Edits to a minibinder against a Methylicorpusculum DUF4398 protein

The starting design is an 83-residue helical minibinder that lies along a helical stretch of its target, a DUF4398 domain-containing protein from Methylicorpusculum. All structures and binding effects here are computed, and none has been checked by experiment.

Target sequence: MLIRRIFRPTLLNRFFLFPVYSLVVSCTGTPPPYEEITRSSYVIEEAQEDGAQIHAPLELRQAHQTLEKAQQALKDERYEEARNLASVAEIEAELAKSKTEAIKNKQAAEDIQESILVLKQESLRYQSIKQ

Starting binder: SVEEDFEIALEFFEALGDEEAVRLLKRLYEVLKELSKRSGRVAEADRRIFEQLAKLAENAVENGTEEELGRMMRELIREALNA

Predicted starting complex, target first:
Amino acid sequence: MLIRRIFRPTLLNRFFLFPVYSLVVSCTGTPPPYEEITRSSYVIEEAQEDGAQIHAPLELRQAHQTLEKAQQALKDERYEEARNLASVAEIEAELAKSKTEAIKNKQAAEDIQESILVLKQESLRYQSIKQ
Amino acid sequence: SVEEDFEIALEFFEALGDEEAVRLLKRLYEVLKELSKRSGRVAEADRRIFEQLAKLAENAVENGTEEELGRMMRELIREALNA
Repeated sequence: MLIRRIFRPTLLNRFFLFPVYSLVVSCTGTPPPYEEITRSSYVIEEAQEDGAQIHAPLELRQAHQTLEKAQQALKDERYEEARNLASVAEIEAELAKSKTEAIKNKQAAEDIQESILVLKQESLRYQSIKQ
Repeated sequence: SVEEDFEIALEFFEALGDEEAVRLLKRLYEVLKELSKRSGRVAEADRRIFEQLAKLAENAVENGTEEELGRMMRELIREALNA
């Protein structure tokens, strides 16, 4: 007669085996966002070279101001905030660049269309002379 | 110059592989060159059309929008030939 003490099944629930290890590998120190700030600065420079100070001055100014805030947050070691601000600055610079591109392309197309009207006028004038 | 601007637009369409645009561009260049001999207004229109086509080609390469702008440019060339 074996009174086997039924050892508690040590069925460890999944709770303590895996979630704890996930937390340990979490990186709590976000790296300084040097790449994000550099990329946003580069996009701002591209927008300026494309003529955004003429065609998209508001969007360009907003991108500059947001980048300055990102750089200040970086100096203050507020890296998550600096990263978010750098991402916003990049988006604002892309908007400035996109608006500049659209305006320049629209102006070129309008000039071609105006010249086509001249061609149509000369064609009609020539036909009326020949008749 | 119209010849320099034509060459810029031509290289653009050749690199894009848009053979219809190449054909239309070449025809436009030759037609406008002939018509420009008879009208100063046509000569000025010719100059402006090719100047702006070259600018659009350069903008497309700079901004990575070659397919979109190439289609727009081809339609403008076709419209000019129909004038």

Binder helices 3 and 4 supply most of the interface. In the middle, their Leu53 and Leu76 meet target Ile112. At one end, binder Asn63 and Thr65 contact target Glu101. At the other, binder Val42 and Ala45 cover target Leu119, and binder Arg41 forms a salt bridge with target Glu122. Each mutant is compared with the parent, the best binder so far.

The first mutant combines V42I and N59R in helix 3, where Val42 touches target Leu119 and Glu122, and Asn59 hydrogen-bonds to target Asn105. The modelled interaction gets weaker. Both new residues keep those contacts, and Arg59 also meets the like-charged target Lys104. Crowding at position 42 may be responsible, though the edits are not separated.

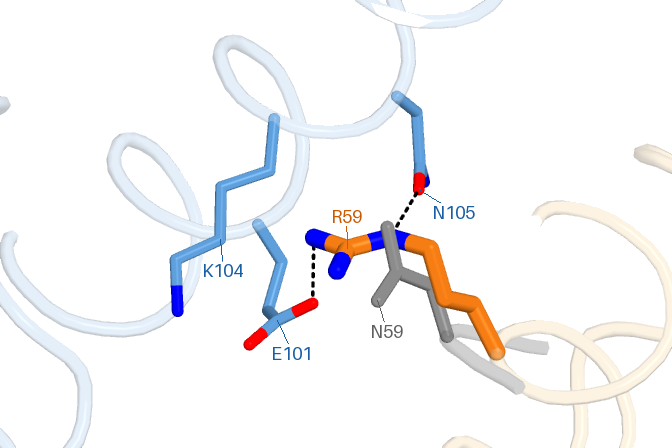
N59R near target Glu101, Lys104 and Asn105, with the old side chain gray, the new one orange and target residues blue. Dashes in these pictures mark polar contacts in a single prediction; the text counts only contacts that most of the models share.

R48A and E62Q remove two helix 3 charges: Arg48 pairs with target Asp111, while Glu62 sits near target Asp50. Predicted affinity stays about the same, and the parent is retained. Ala48 only grazes target Ser115, as Gln62 does target Asp50. Losing an attraction may offset relieving a repulsion, or neither may matter much.

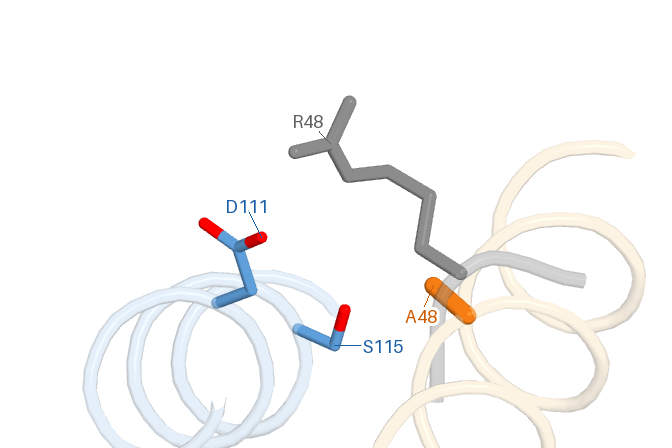
R48A beside target Asp111 and Ser115.

I49V and N59E alter helix 3 residues that contact target Ser115 and Asn105, respectively. The pair is expected to reduce affinity greatly, and the binder has no reliable placement. A shorter side chain at 49 could loosen central packing, but the new acid may also contribute.

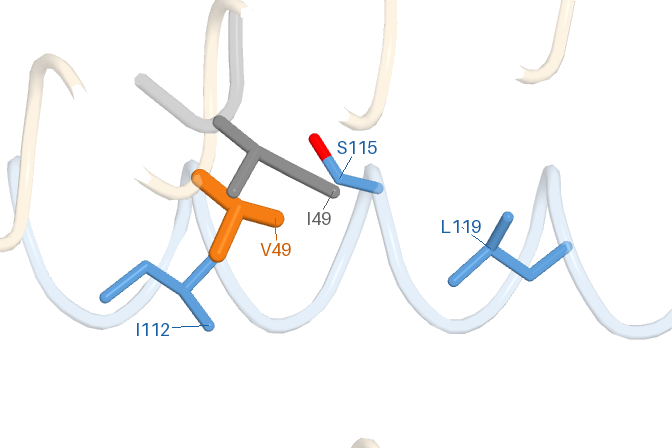
I49V among target Ile112, Ser115 and Leu119.

Next come L32F, S39F, A45V and E79R. Leu32 in helix 2 touches target Leu119, loop residue Ser39 hydrogen-bonds to target Glu122, Ala45 nestles among target Ser115, Val118 and Leu119, and Glu79 meets target Ile116. The modelled interaction gets much weaker. No dependable complex emerges, perhaps because several enlarged side chains crowd the same end.

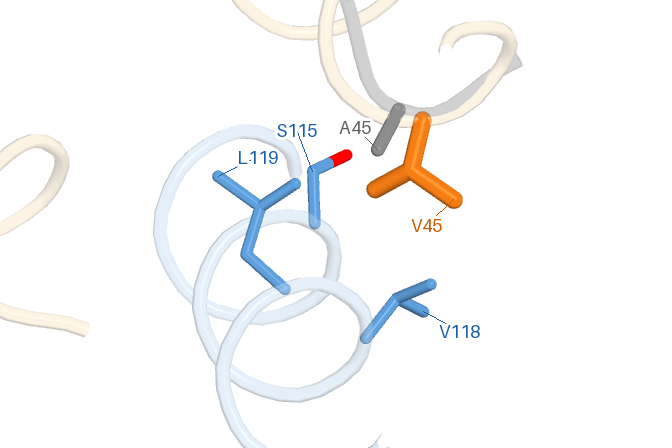
A45V overlaid on the parent's pose, with target Ser115, Val118 and Leu119.

E14K, K33R and L35R change helix 1 and 2 residues without lasting target contacts, while N59R replaces the hydrogen-bond partner of target Asn105. Together they are expected to enhance affinity, and this mutant becomes the parent. Arg35 reaches target Leu119, Arg59 lies against target Lys104, and the unedited Arg38 meets target Tyr126. Arginine's long chain may add useful packing even beside a like charge, though no single edit can be credited.

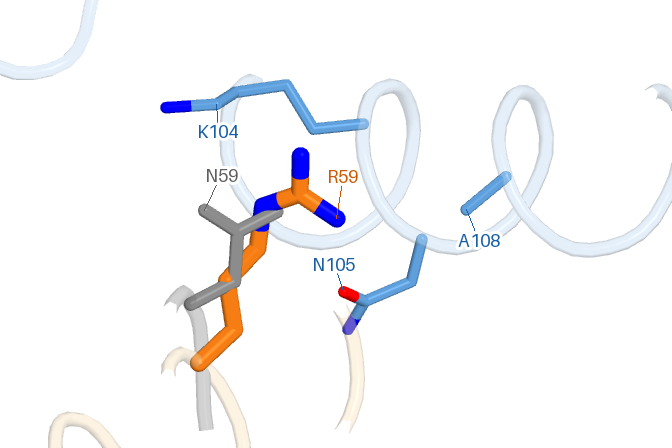
N59R with target Lys104, Asn105 and Ala108.

R35L and R59N withdraw the arginines from target Leu119 and Lys104, alongside T65V and R74S at helix 4 sites now lacking steady contacts. Predicted affinity falls. Leu35 disengages, Asn59 regains its bond to target Asn105, and binder Glu62 again approaches target Asp50. Lost arginine packing is a plausible cause.

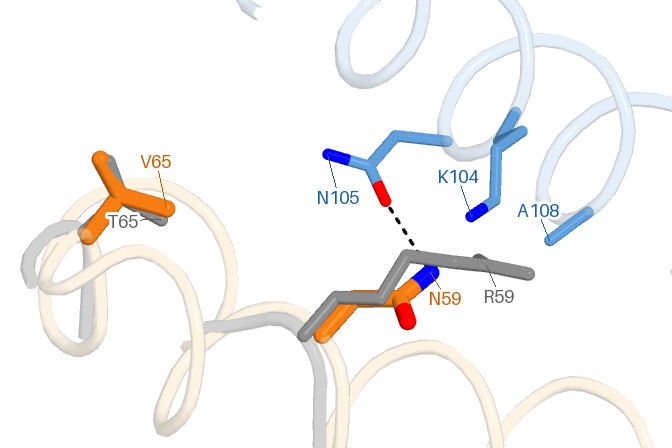
R59N and T65V, shown with target Lys104, Asn105 and Ala108.

L53A and N63F edit helix 3 where it rests on target Ile112 and Glu101, respectively. A large loss of affinity is expected. The binder finds no settled position; alanine probably leaves a hydrophobic gap, and phenylalanine may suit the acidic neighbor poorly.

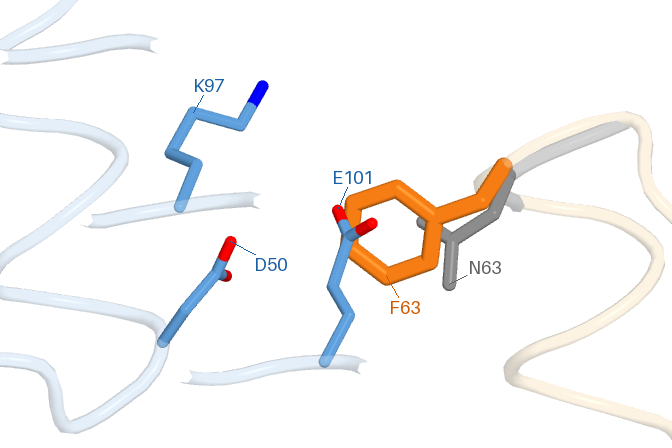
N63F overlaid on the parent's pose, with target Asp50, Lys97 and Glu101.

L53Y revisits the contact with target Ile112, paired with A80D in helix 4, opposite target Ile116. The modelled interaction weakens sharply, leaving the geometry uncertain. Both edits bring polar groups toward hydrophobic side chains, where shedding water is likely to be costly.

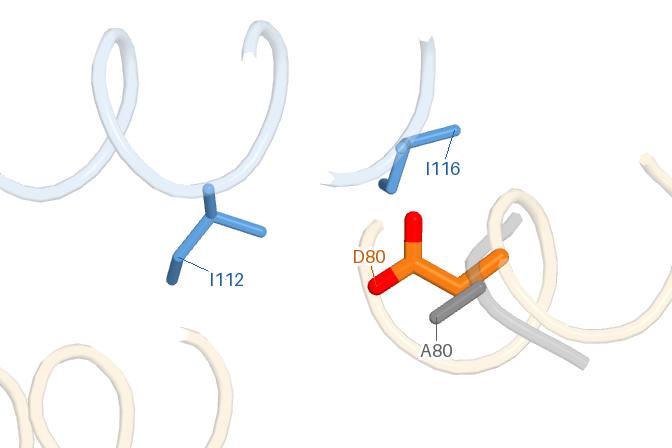
A80D overlaid on the parent's pose, with target Ile112 and Ile116.

R59T, N63K, E79W and A80F arrive together. Arg59 and Asn63 touch target Lys104 and Glu101, respectively; Glu79 skims target Gln113 and Ile116, and Ala80 sits against the latter. These edits are expected to reduce affinity severely. Without a trustworthy complex, overcrowding by two aromatic rings is only a guess.

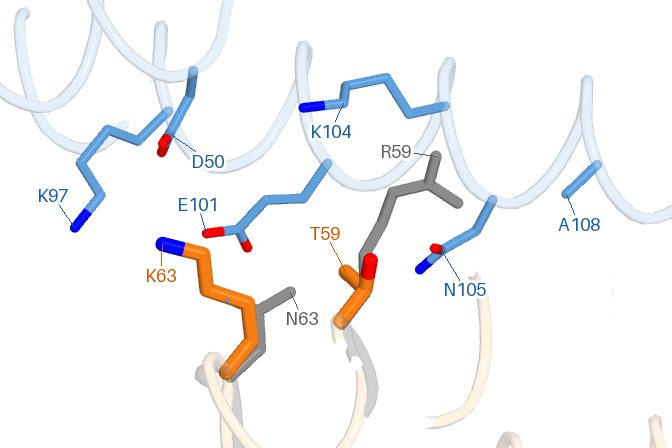
N63K and R59T overlaid on the parent's pose, with target Asp50, Lys97, Glu101, Lys104, Asn105 and Ala108.

A45L enlarges the residue facing target Ser115, Val118 and Leu119, while M72Q changes helix 4 opposite target Ala109. The modelled interaction gets weaker. Leu45 loses target Ser115, Gln72 hardly reaches target Ala109, and binder Arg41 and Val42 lose some packing. New hydrogen bonds from binder Arg35 and Gln52 apparently cannot compensate for the poorer fit.

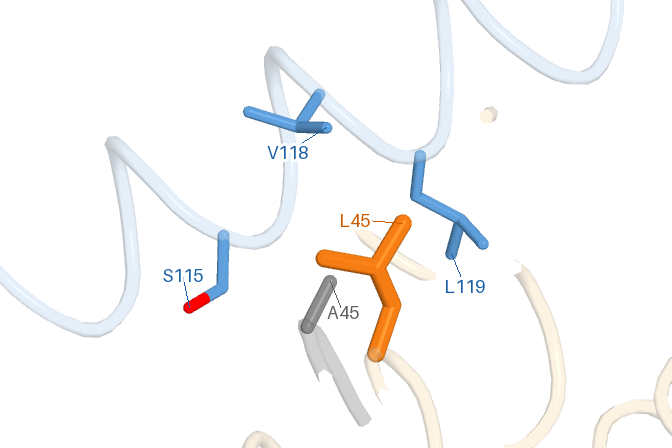
A45L against target Ser115, Val118 and Leu119.

R38Y, R59E and L69R replace the partners of target Tyr126, Lys104 and Asn105, respectively, and L76E replaces a leucine among target Ala109, Ile112 and Gln113. Expected affinity drops steeply, with no convincing arrangement of the chains. Burying charges at the two helix 4 leucine sites is a likely problem.

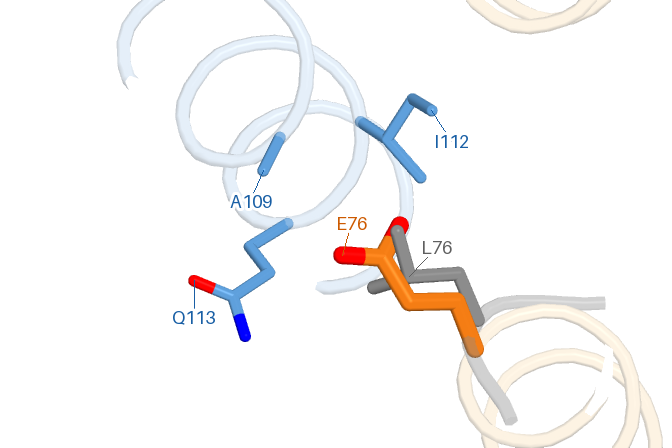
L76E overlaid on the parent's pose, with target Ala109, Ile112 and Gln113.

S39H and N63K change a loop serine that brushes target Glu122 and the asparagine against target Glu101. This combination is expected to reduce affinity. His39 reaches target Tyr126 and Lys63 gains a salt bridge to target Asp50, but binder Arg41 loses its packing and its salt bridge to target Glu122. That loss may outweigh the gains.

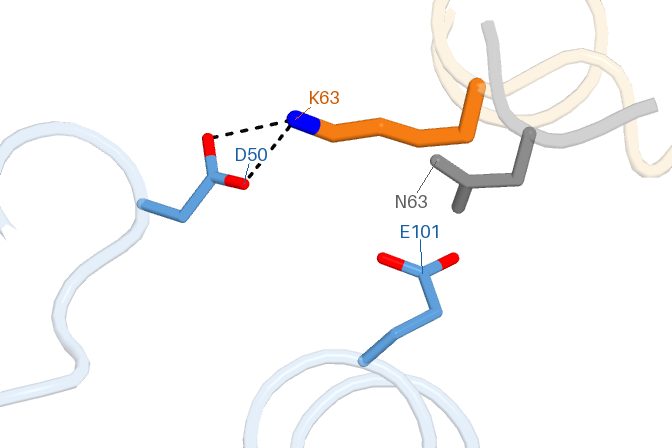
N63K beside target Asp50 and Glu101.

L56I and L69A alter two leucines touching target Asn105, with Leu56 also meeting target Ala108. The modelled interaction becomes far weaker, and the binder cannot be placed reliably. Isoleucine preserves size whereas alanine removes bulk, so a gap at 69 seems the likelier cause.

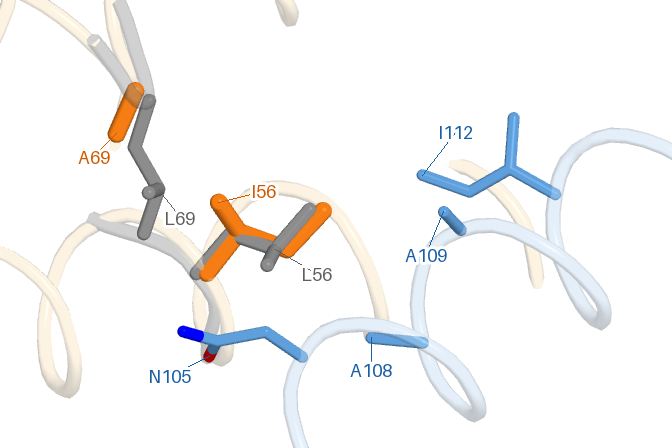
L56I and L69A overlaid on the parent's pose, with target Asn105, Ala108, Ala109 and Ile112.

R35L and R59N now appear by themselves, replacing the contacts with target Leu119 and Lys104. The reversal is expected to reduce affinity. Asn59 bonds to target Asn105 again, but Leu35 makes no lasting contact and binder Arg38 leaves target Tyr126. This supports the arginines as a pair without showing which matters more.

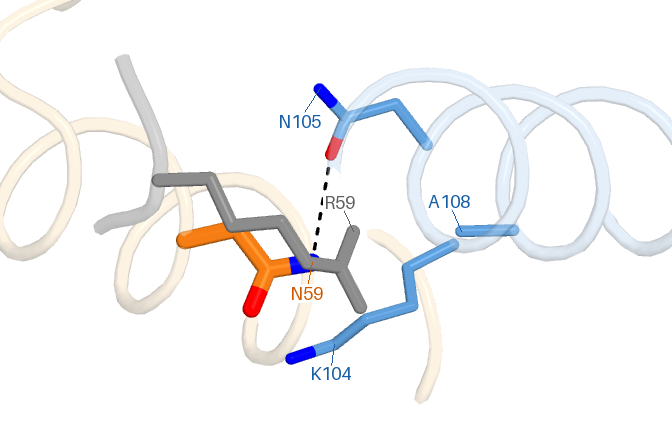
R59N near target Lys104, Asn105 and Ala108.

A9V, at a helix 1 site without steady target contact, accompanies L56I opposite target Asn105 and Ala108. The modelled interaction gets stronger, and both edits pass into the parent. Ile56 keeps only target Ala108, and Val9 stays off the interface. Elsewhere, binder Thr65 bonds to target Glu101 and binder Asp46 meets target Leu119. A subtle repositioning may help, since the edited residues' own contacts do not explain the gain. The earlier loss with L56I now points more toward L69A.

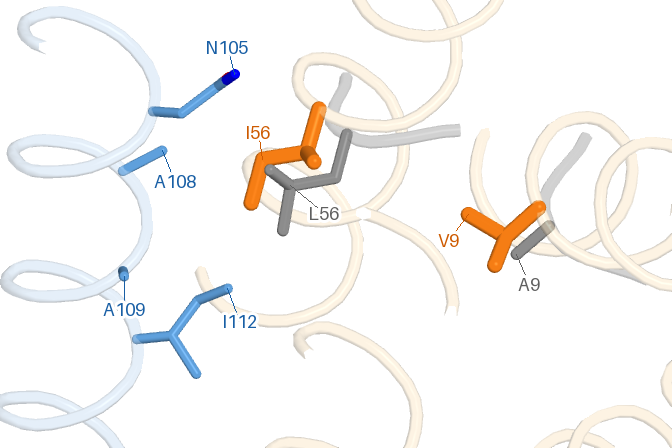
L56I and A9V, shown with target Asn105, Ala108, Ala109 and Ile112.

D46Y and L69W put aromatic rings where Asp46 touches target Leu119 and Leu69 touches target Asn105. The mutant is expected to enhance affinity and becomes the parent. Tyr46 has no persistent contact, whereas Trp69 spreads over target Glu101, Ala102 and Asn105 and hydrogen-bonds to that glutamate. Its broad ring and NH donor plausibly explain the gain, although neither edit is tested alone.

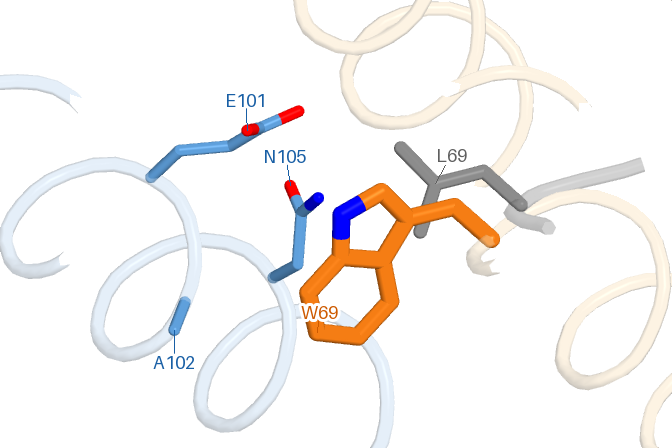
L69W with target Glu101, Ala102 and Asn105.

I49P and L76F change the center, where Ile49 meets target Ile112 and Ser115, and Leu76 meets target Ala109, Ile112 and Gln113. Predicted binding is much weaker, with no well-defined complex. Proline probably disrupts helix 3, and phenylalanine may not fit the leucine's space.

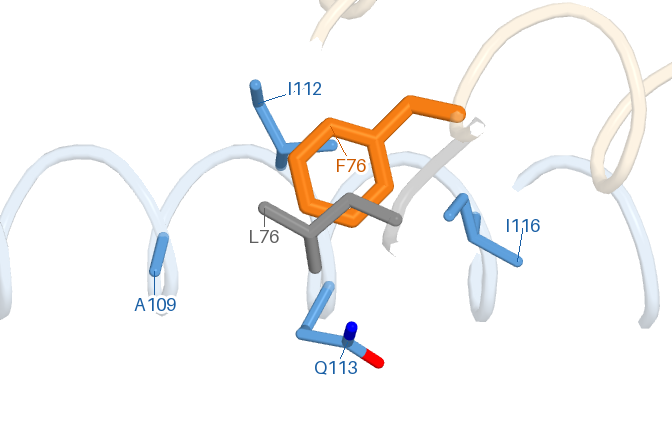
L76F overlaid on the parent's pose, with target Ala109, Ile112, Gln113 and Ile116.

R41H and I56D replace the arginine engaging target Val118, Gln121 and Glu122 and the isoleucine against target Asn105 and Ala108. The modelled interaction weakens greatly. His41 touches only target Glu122, without a salt bridge, and Asp56 scarcely reaches target Ala108 and Ile112. Binder Arg48 also loses its salt bridge. Lost charge pairing and lost hydrophobic packing probably both contribute.

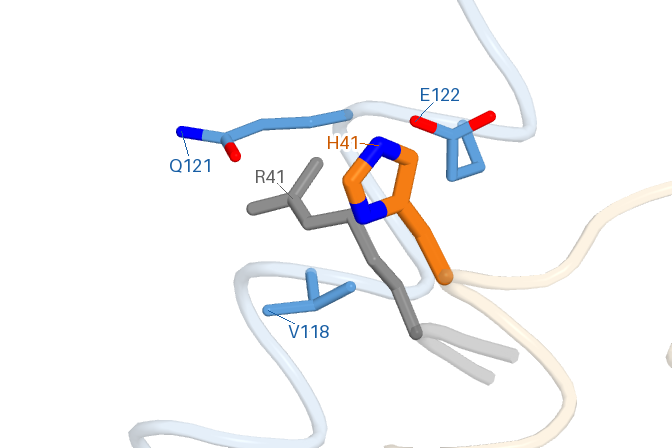
R41H beside target Val118, Gln121 and Glu122.

The best design carries A9V, E14K, K33R, L35R, D46Y, L56I, N59R and L69W. Its interface is modelled with confidence, and its predicted binding is far stronger than that of the start.

Final binder: SVEEDFEIVLEFFKALGDEEAVRLLKRLYEVLRERSKRSGRVAEAYRRIFEQLAKIAERAVENGTEEEWGRMMRELIREALNA

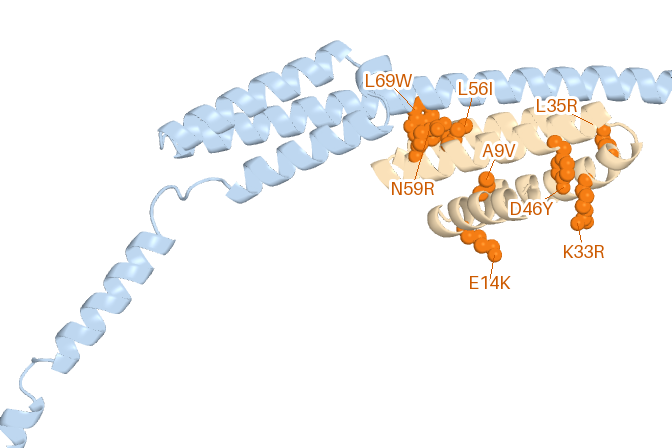
The whole final complex, with the target pale blue, the binder pale orange and side chains that differ from the start as orange spheres.

For this target, the predictions favor a hydrophobic strip along its helix from Ala108 to Leu119. On the binder, that means medium aliphatic residues at 49, 53, 56 and 76, methionine at 72, valine at 42, and alanines at 45 and 80. At one end they favor binder Arg41 paired with target Glu122, and at the other binder Trp69 packing and hydrogen-bonding at target Glu101. Binder arginines 35 and 59 are favored as a pair, while the Arg48 salt bridge appears dispensable when binder Glu62 is also neutralized.

The predictions disfavor charges in the hydrophobic strip, added bulk at its small residues, alanine at 53 or 69, proline in helix 3, and new polar contacts gained at the expense of existing packing. Because every mutant combines edits, these preferences for individual positions remain inferences.